Researcher: The target is ketosteroid isomerase from Mesorhizobium sp.

Target sequence: MSDTPNVEAAKGFFEAQRGDGLDAAINGYVHPDFRFVVSCVCNDELRALIPWAGYEHRGCEGYRRLITLLFSEYQSLACETTRFTDAGNQVFVEGHFRLRHRETAKIAESDFLVRLEMRNGRIVMGQMYENTAAIAEARRAD

Starting minibinder: MSEDEEMERELEELAKEYKGKKGNPQQGELHLSYLKSLSPEEFFSPDKERRKESLQIAKAAVMDAPDPEEVLKVYREQLREKEEELAR

Predicted complex (target, then binder):
């Protein structure tokens, strides 16, 4: 079946980020007012456990910093987007990841859901829901 | 020895350890590019959390870069520029 324009844009964003790099993904698919959240906002306890979670990352610079921080701690072993659902001005993306923490060598594995808000064919907001317990635990030294 | 010199030594040891090892070159270039975009004040931020993040990114860059010595050169350049700014 043909993808809708919003699903095509969402797929393009994730494909570019995995292939051509973060700048290509941002320049090609992201709205200038972009914001991104891992889990939720206004949660200092979560932020203490996971430095990039529990608050809003503002702008493309904020997202770039988020991605840089994440991969400064975790090596990606696998990351797949398995289903894209068009919901009008939103796209829901299902997937899973398997990450290894660079210092502890522990594995963080999770299914995830990303809610994307679309505006004029570009991504203006994203919110990632994942197993934050797995991420926080892999960051702990034994 | 200063914190910056201690971290330089840590990065040197890490670069020796990861020389010739296979990393993720795309992630290495991500981190290296980010480090190059920072001013010395941003890299060696007086905010302890920001400074810790920059140093962690430097370590990740060493682990993944195709040439860990390139990362060390960036660190040394940043340190040199910081010291020149303080001397003015």
């Amino acid at each position: 079946m043909s993808d809708t324009p919003n699903v095509e844009a969402a797929k393009g964003f994730f494909e570019a980020q995995r292939g051509d790099g973060l700048d290509a993904a941002i320049n090609g698919y992201v709205h200038p007012d972009f914001r991104f959240v891992v889990s939720c906002v206004c949660n200092d306890e979560l932020r203490a456990l996971i430095p990039w979670a529990g608050y809003e990352h503002r702008g493309c610079e904020g997202y770039r910093r988020l991605i840089t921080l994440l991969f400064s701690e975790y090596q990606s072993l696998a990351c797949e987007t398995t289903r894209f659902t068009d919901a009008g001005n939103q796209v829901f993306v299902e997937g899973h990841f398997r990450l290894r923490h660079r210092e502890t060598a522990k594995i963080a594995e999770s299914d995830f859901l990303v809610r994307l808000e679309m505006r004029n064919g570009r991504i203006v907001m994203g919110q990632m829901y994942e197993n934050t317990a797995a991420i926080a635990e892999a960051r702990r030294a034994d | 020895m200063s914190e910056d010199e201690e971290m330089e030594r840590e990065l040197e040891e890490l670069a020796k350890e990861y020389k010739g090892k296979k990393g993720n070159p795309q992630q290495g270039e991500l981190h290296l590019s980010y480090l190059k975009s920072l001013s010395p004040e941003e890299f060696f931020s007086p905010d302890k959390e920001r400074r810790k993040e920059s140093l962690q990114i430097a370590k990740a860059a060493v682990m993944d870069a195709p040439d860990p010595e390139e990362v060390l050169k960036v660190y040394r350049e940043q340190l040199r520029e910081k010291e020149e700014e303080l001397a003015r």

Modeller: All structures and binding changes here come from computer predictions, not from laboratory measurements.

Researcher: What does E53S do in the binder's third helix?

Modeller: The predicted effect is negative, so Glu53 stays. It forms a salt bridge with the target's Arg65 and rests against Leu69. Serine is short and uncharged, which probably forfeits both, although the variant cannot be placed reliably on the target.

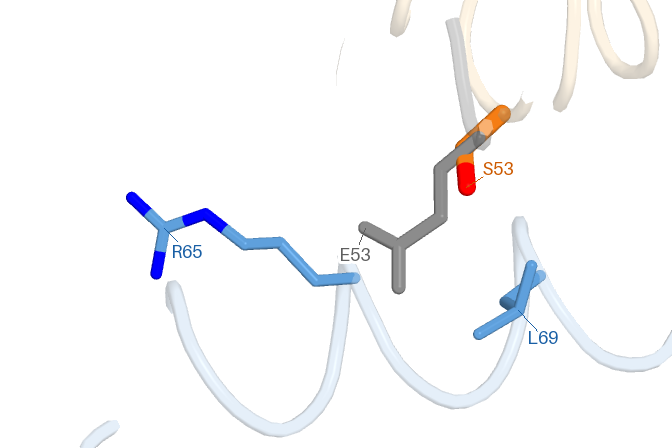
E53S near the target's Arg65 and Leu69, with the old side chain gray, the new one orange and target residues blue. Only one of the repeated predictions is pictured each time, with dashes for its possible hydrogen bonds; the text counts only contacts that most of the models share.

Researcher: What about L30Q/V62I, in the second and third helices?

Modeller: The pair is superior by the score and becomes the best design so far. Leu30 touches the target's Leu22 and Ile67, while Gln30 keeps only Leu22, and the binder's Gln27 loses a hydrogen bond to the target's Arg102. Neither valine nor isoleucine at 62 contacts the target consistently. The contacts don't explain the gain, and this variant cannot separate the two mutations.

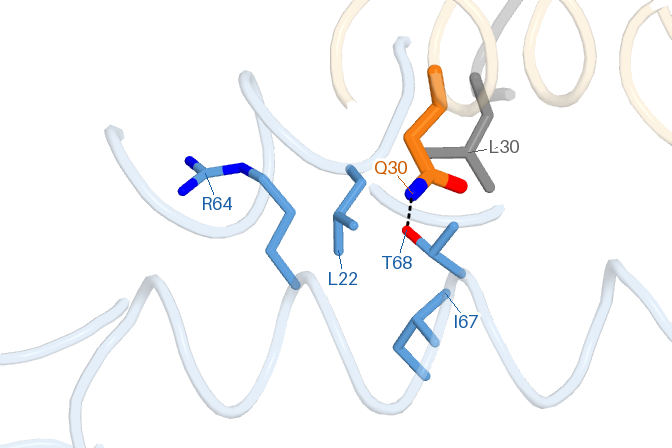
L30Q beside the target's Leu22, Arg64, Ile67 and Thr68.

Researcher: And adding G28A, in the second helix?

Modeller: Its predicted effect is positive, so it joins the best design so far. Neither residue has a lasting contact with the target, and the binder's Tyr34 loses its contact with the target's Arg65. Alanine favors a helix more than glycine does, so it may steady the segment carrying the neighboring interface residues.

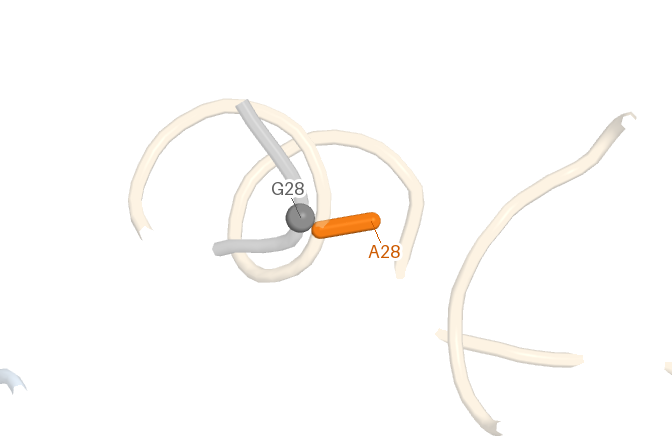
G28A, with no target residue near enough to draw.

Researcher: How does Q26R fare, in the same helix?

Modeller: It is about level by the score and is not kept. Gln26 only grazes the target's Gln17, Arg18, Gly19 and Gly21. Arg26 hydrogen-bonds to the backbone of Gln17 and Arg18 and lies against Arg18, while the binder's Tyr34 regains its contact with the target's Arg65. Placing two positive charges together may offset those gains.

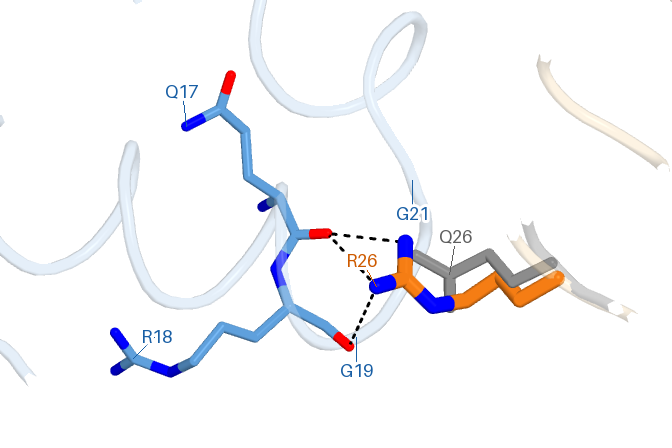
Q26R near the target's Gln17, Arg18, Gly19 and Gly21.

Researcher: What happens with H31Y, also in the second helix?

Modeller: The predicted effect is strongly negative, and the variant is dropped. His31 hydrogen-bonds to the backbone of the target's Thr68 and sits against Phe71 and Ser72. With tyrosine there is no dependable binding arrangement to inspect. Its larger rigid ring may not fit so close to the target's helix.

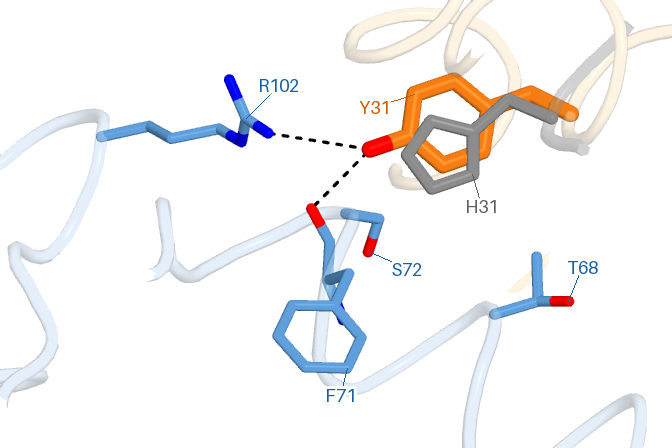
H31Y among the target's Thr68, Phe71, Ser72 and Arg102.

Researcher: And Q30S?

Modeller: That is inferior by the score, so Gln30 remains. In this design it lightly brushes the target's Gly21, Leu22 and Ile67, and serine brushes only Leu22. Even a loose contact may benefit from glutamine's longer reach.

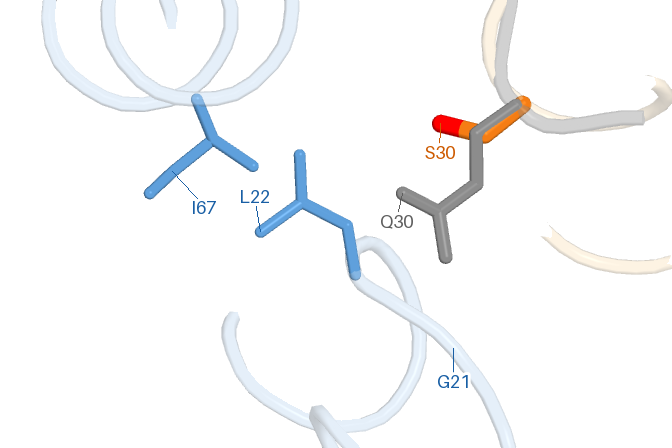
Q30S near the target's Gly21, Leu22 and Ile67.

Researcher: What does I57T do in the third helix?

Modeller: It has a large negative predicted effect and is discarded. Ile57 rests against the target's Thr68, whereas the threonine variant has no trustworthy placement. Threonine is smaller and more polar, so it probably weakens a hydrophobic contact between the helices.

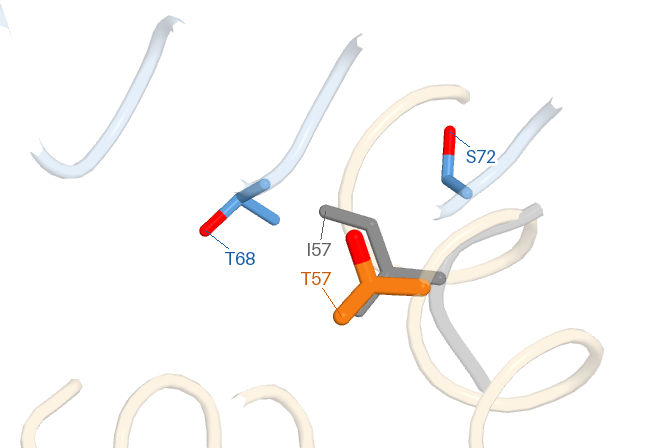
I57T beside the target's Thr68 and Ser72.

Researcher: And A60V, one turn along?

Modeller: Valine is inferior by the score, and Ala60 stays. Both touch the target's Ser72 and Arg102, but the neighbors shift. The binder's Gln56 bonds to the backbone of Ser72 instead of its side chain and leaves Glu73. The binder's Met63 loses Arg102, though Tyr34 gains Arg65. Valine's branched bulk may crowd a spot where the chains approach closely.

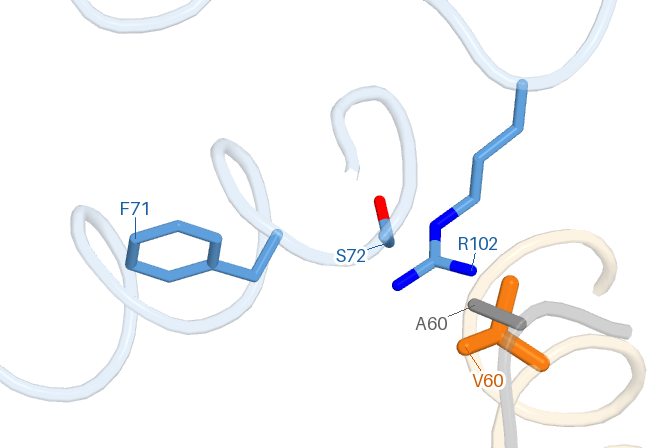
A60V near the target's Phe71, Ser72 and Arg102.

Researcher: What about H31M?

Modeller: The predicted effect is strongly positive, making this the best design so far. Met31 gives up histidine's hydrogen bond to the target's Thr68 but keeps Phe71 and Ser72. The binder's Gln26 now bonds to the backbone of the target's Arg18, and Gln27 bonds to the backbone of Tyr74 and touches Gln75, while Gln56 loses Glu73. A flexible, nonpolar chain may fit here better than either ring, letting the helix settle against the target.

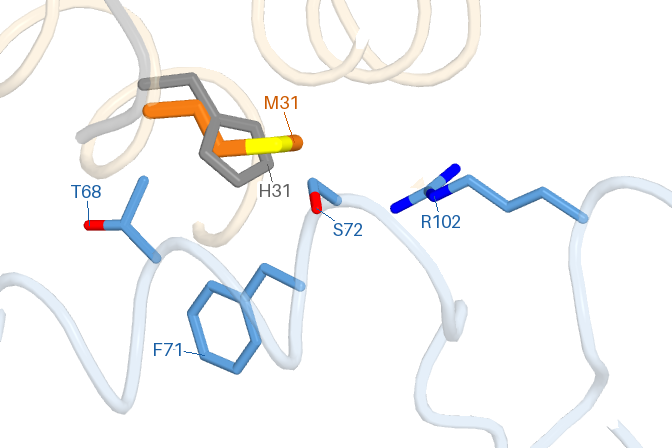
H31M among the target's Thr68, Phe71, Ser72 and Arg102.

Researcher: How does Q27L/Q30L compare with that?

Modeller: It is far inferior by the score and is not adopted. With Met31 present, Gln27 touches the target's Phe71 and Gln75 and hydrogen-bonds to the backbone of Tyr74 and Ser76. Leu27 retains only Phe71. Gln30 touches the target's Leu22 and Phe71 and bonds to Thr68, whereas Leu30 touches Leu22 and Ile67. The binder's Gln26 and Asp64 also lose hydrogen bonds. Leucine's side chain cannot form such bonds, but this variant doesn't show which mutation costs more.

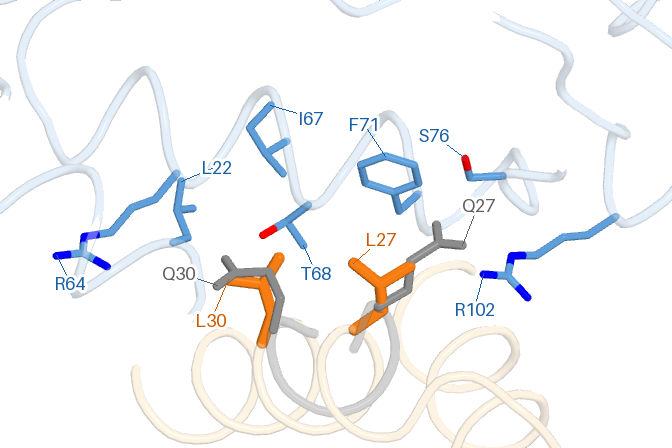
Q27L/Q30L with the target's Leu22, Arg64, Ile67, Thr68, Phe71, Ser76 and Arg102.

Researcher: What does Q30S do now that Met31 is present?

Modeller: Again the predicted effect is negative, so Gln30 is retained. Serine keeps the target's Phe71 but loses Leu22 and the bond to Thr68, presumably because it is too short. The binder's Ser33 gains a hydrogen bond to the target's Asp23, which apparently doesn't compensate.

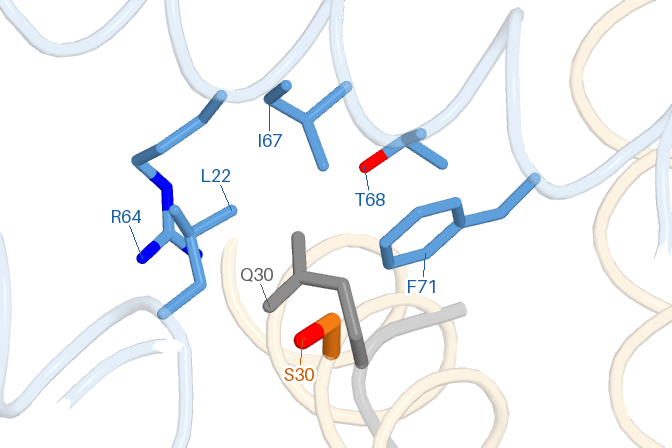
Q30S near the target's Leu22, Arg64, Ile67, Thr68 and Phe71.

Researcher: And Q27L alone?

Modeller: By the score it is far inferior, and it is set aside. Leu27 still meets the target's Phe71, but loses Gln75 and both backbone hydrogen bonds. The binder's Gln30 and Met31 also leave Phe71, and Asp64 loses its bond to Gln75. Glutamine's amide seems to fasten this helix to the target's strand, positioning its neighbors too.

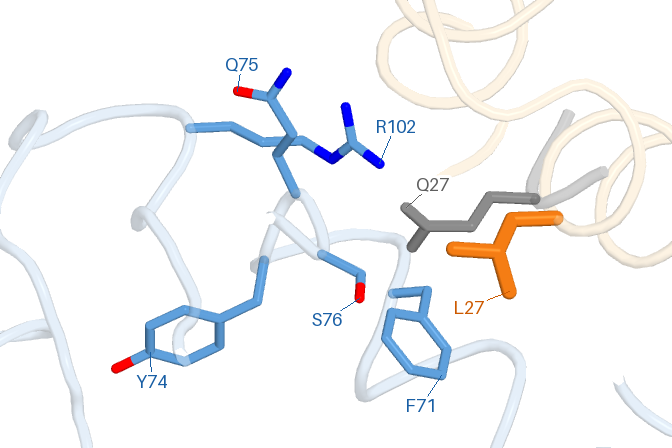
Q27L beside the target's Phe71, Tyr74, Gln75, Ser76 and Arg102.

Researcher: And Q30L alone?

Modeller: Restoring leucine has a negative predicted effect, smaller than that of Q27L, and is not kept. Leu30 lies against the target's Leu22, Ile67 and Thr68, but lacks the Thr68 hydrogen bond and the Phe71 contact. Together with the serine results, this suggests the position benefits from both reach and a polar tip.

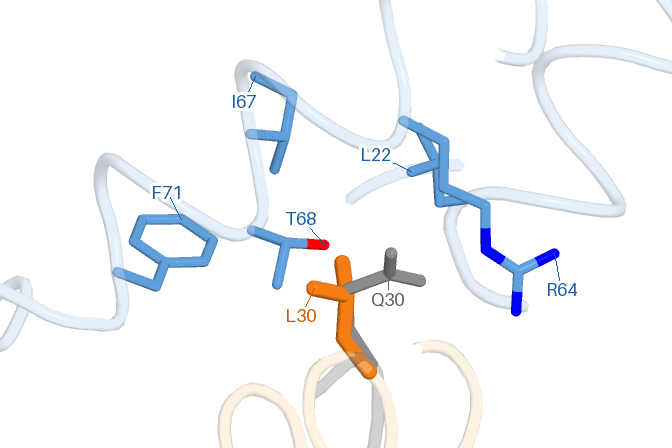
Q30L near the target's Leu22, Arg64, Ile67, Thr68 and Phe71.

Researcher: What happens with Q27M?

Modeller: Methionine is inferior by the score, so Gln27 stays. Like leucine, it touches only the target's Phe71, and the binder's Gln30, Met31 and Asp64 lose the same contacts. Flexibility might explain the milder penalty, but methionine cannot supply the amide's hydrogen bonds either.

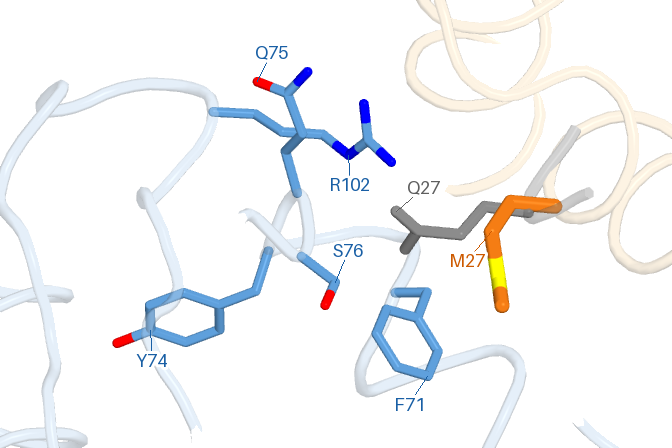
Q27M beside the target's Phe71, Tyr74, Gln75, Ser76 and Arg102.

Researcher: What about N24T/M63E, in a loop and the third helix?

Modeller: Their joint predicted effect is strongly negative, and neither is carried forward. Asn24 skims the target's Gln75 and Ser76, while Thr24 makes no consistent contact. Glu63 replaces methionine's packing against the target's Arg102 with a salt bridge. However, the binder's Gln27 loses Gln75 and its bonds to the backbone of Tyr74 and Ser76. That may outweigh the salt bridge, and either mutation could be responsible.

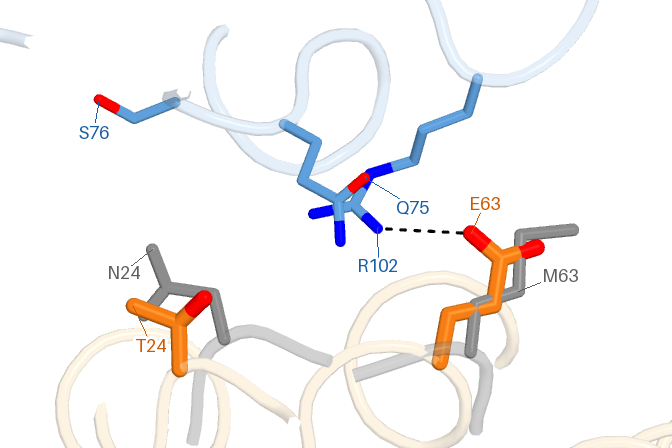
N24T/M63E with the target's Gln75, Ser76 and Arg102.

Researcher: And Q26H/Q30W?

Modeller: This pair is far inferior by the score and is left out. Gln26 bonds to the backbone of the target's Gln17 and Arg18, whereas His26 holds only Arg18. Trp30 bonds to the backbone of Gln17 and touches Gln17, Leu22, Ile67 and Phe71, but loses the bond to Thr68. Its broader contact doesn't rescue the variant. Bulk or the lost bonds may be the cause, and the mutations cannot be judged separately.

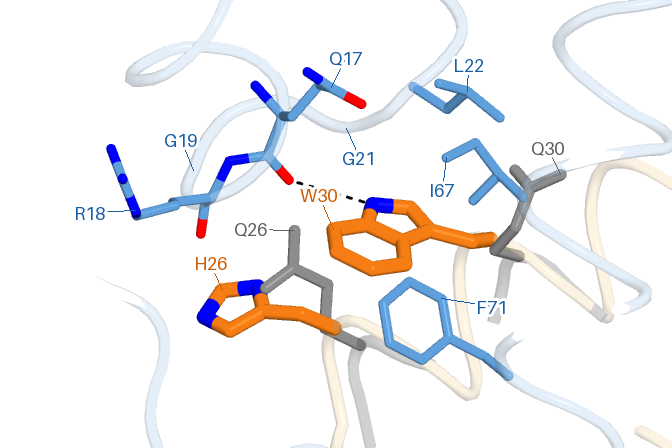
Q26H/Q30W among the target's Gln17, Arg18, Gly19, Gly21, Leu22, Ile67 and Phe71.

Researcher: Which design is best overall?

Modeller: The one carrying G28A/L30Q/H31M/V62I. It is far superior to the start by the score, and its interface is predicted with confidence.

Final sequence: MSEDEEMERELEELAKEYKGKKGNPQQAEQMLSYLKSLSPEEFFSPDKERRKESLQIAKAAIMDAPDPEEVLKVYREQLREKEEELAR

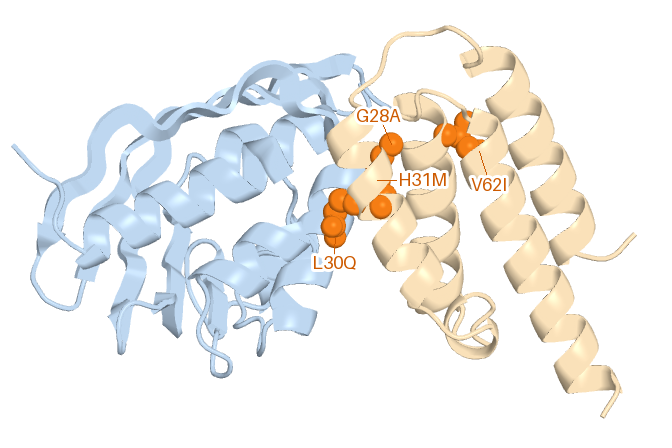
The final complex, with the target pale blue, the binder pale orange and side chains that differ from the start as orange spheres.

Researcher: What does this target want from a binder?

Modeller: The predictions favor two helices that combine close packing around the target's Thr68, Phe71 and Ser72 with well-placed hydrogen bonds. On the binder's second helix, they favor glutamine at 27 to bond to the target's strand, glutamine at 30 to reach Thr68, flexible methionine at 31 and helix-forming alanine at 28.

On the third helix, they favor acidic Glu53 opposite the target's Arg65, hydrophobic Ile57 against Thr68 and small Ala60 beside Ser72. The binder's Gln26, Tyr34, Gln56, Met63 and Asp64 complete the modelled interface, the last two meeting the target's Arg102, though the variants say less about their individual needs.

The predictions argue against nonpolar replacements at 27, leucine or serine at 30, a bulky ring at 31, serine at 53, threonine at 57 and branching at 60. They also give little reason to seek an extra contact or salt bridge when it comes at the expense of Gln27's hydrogen bonds.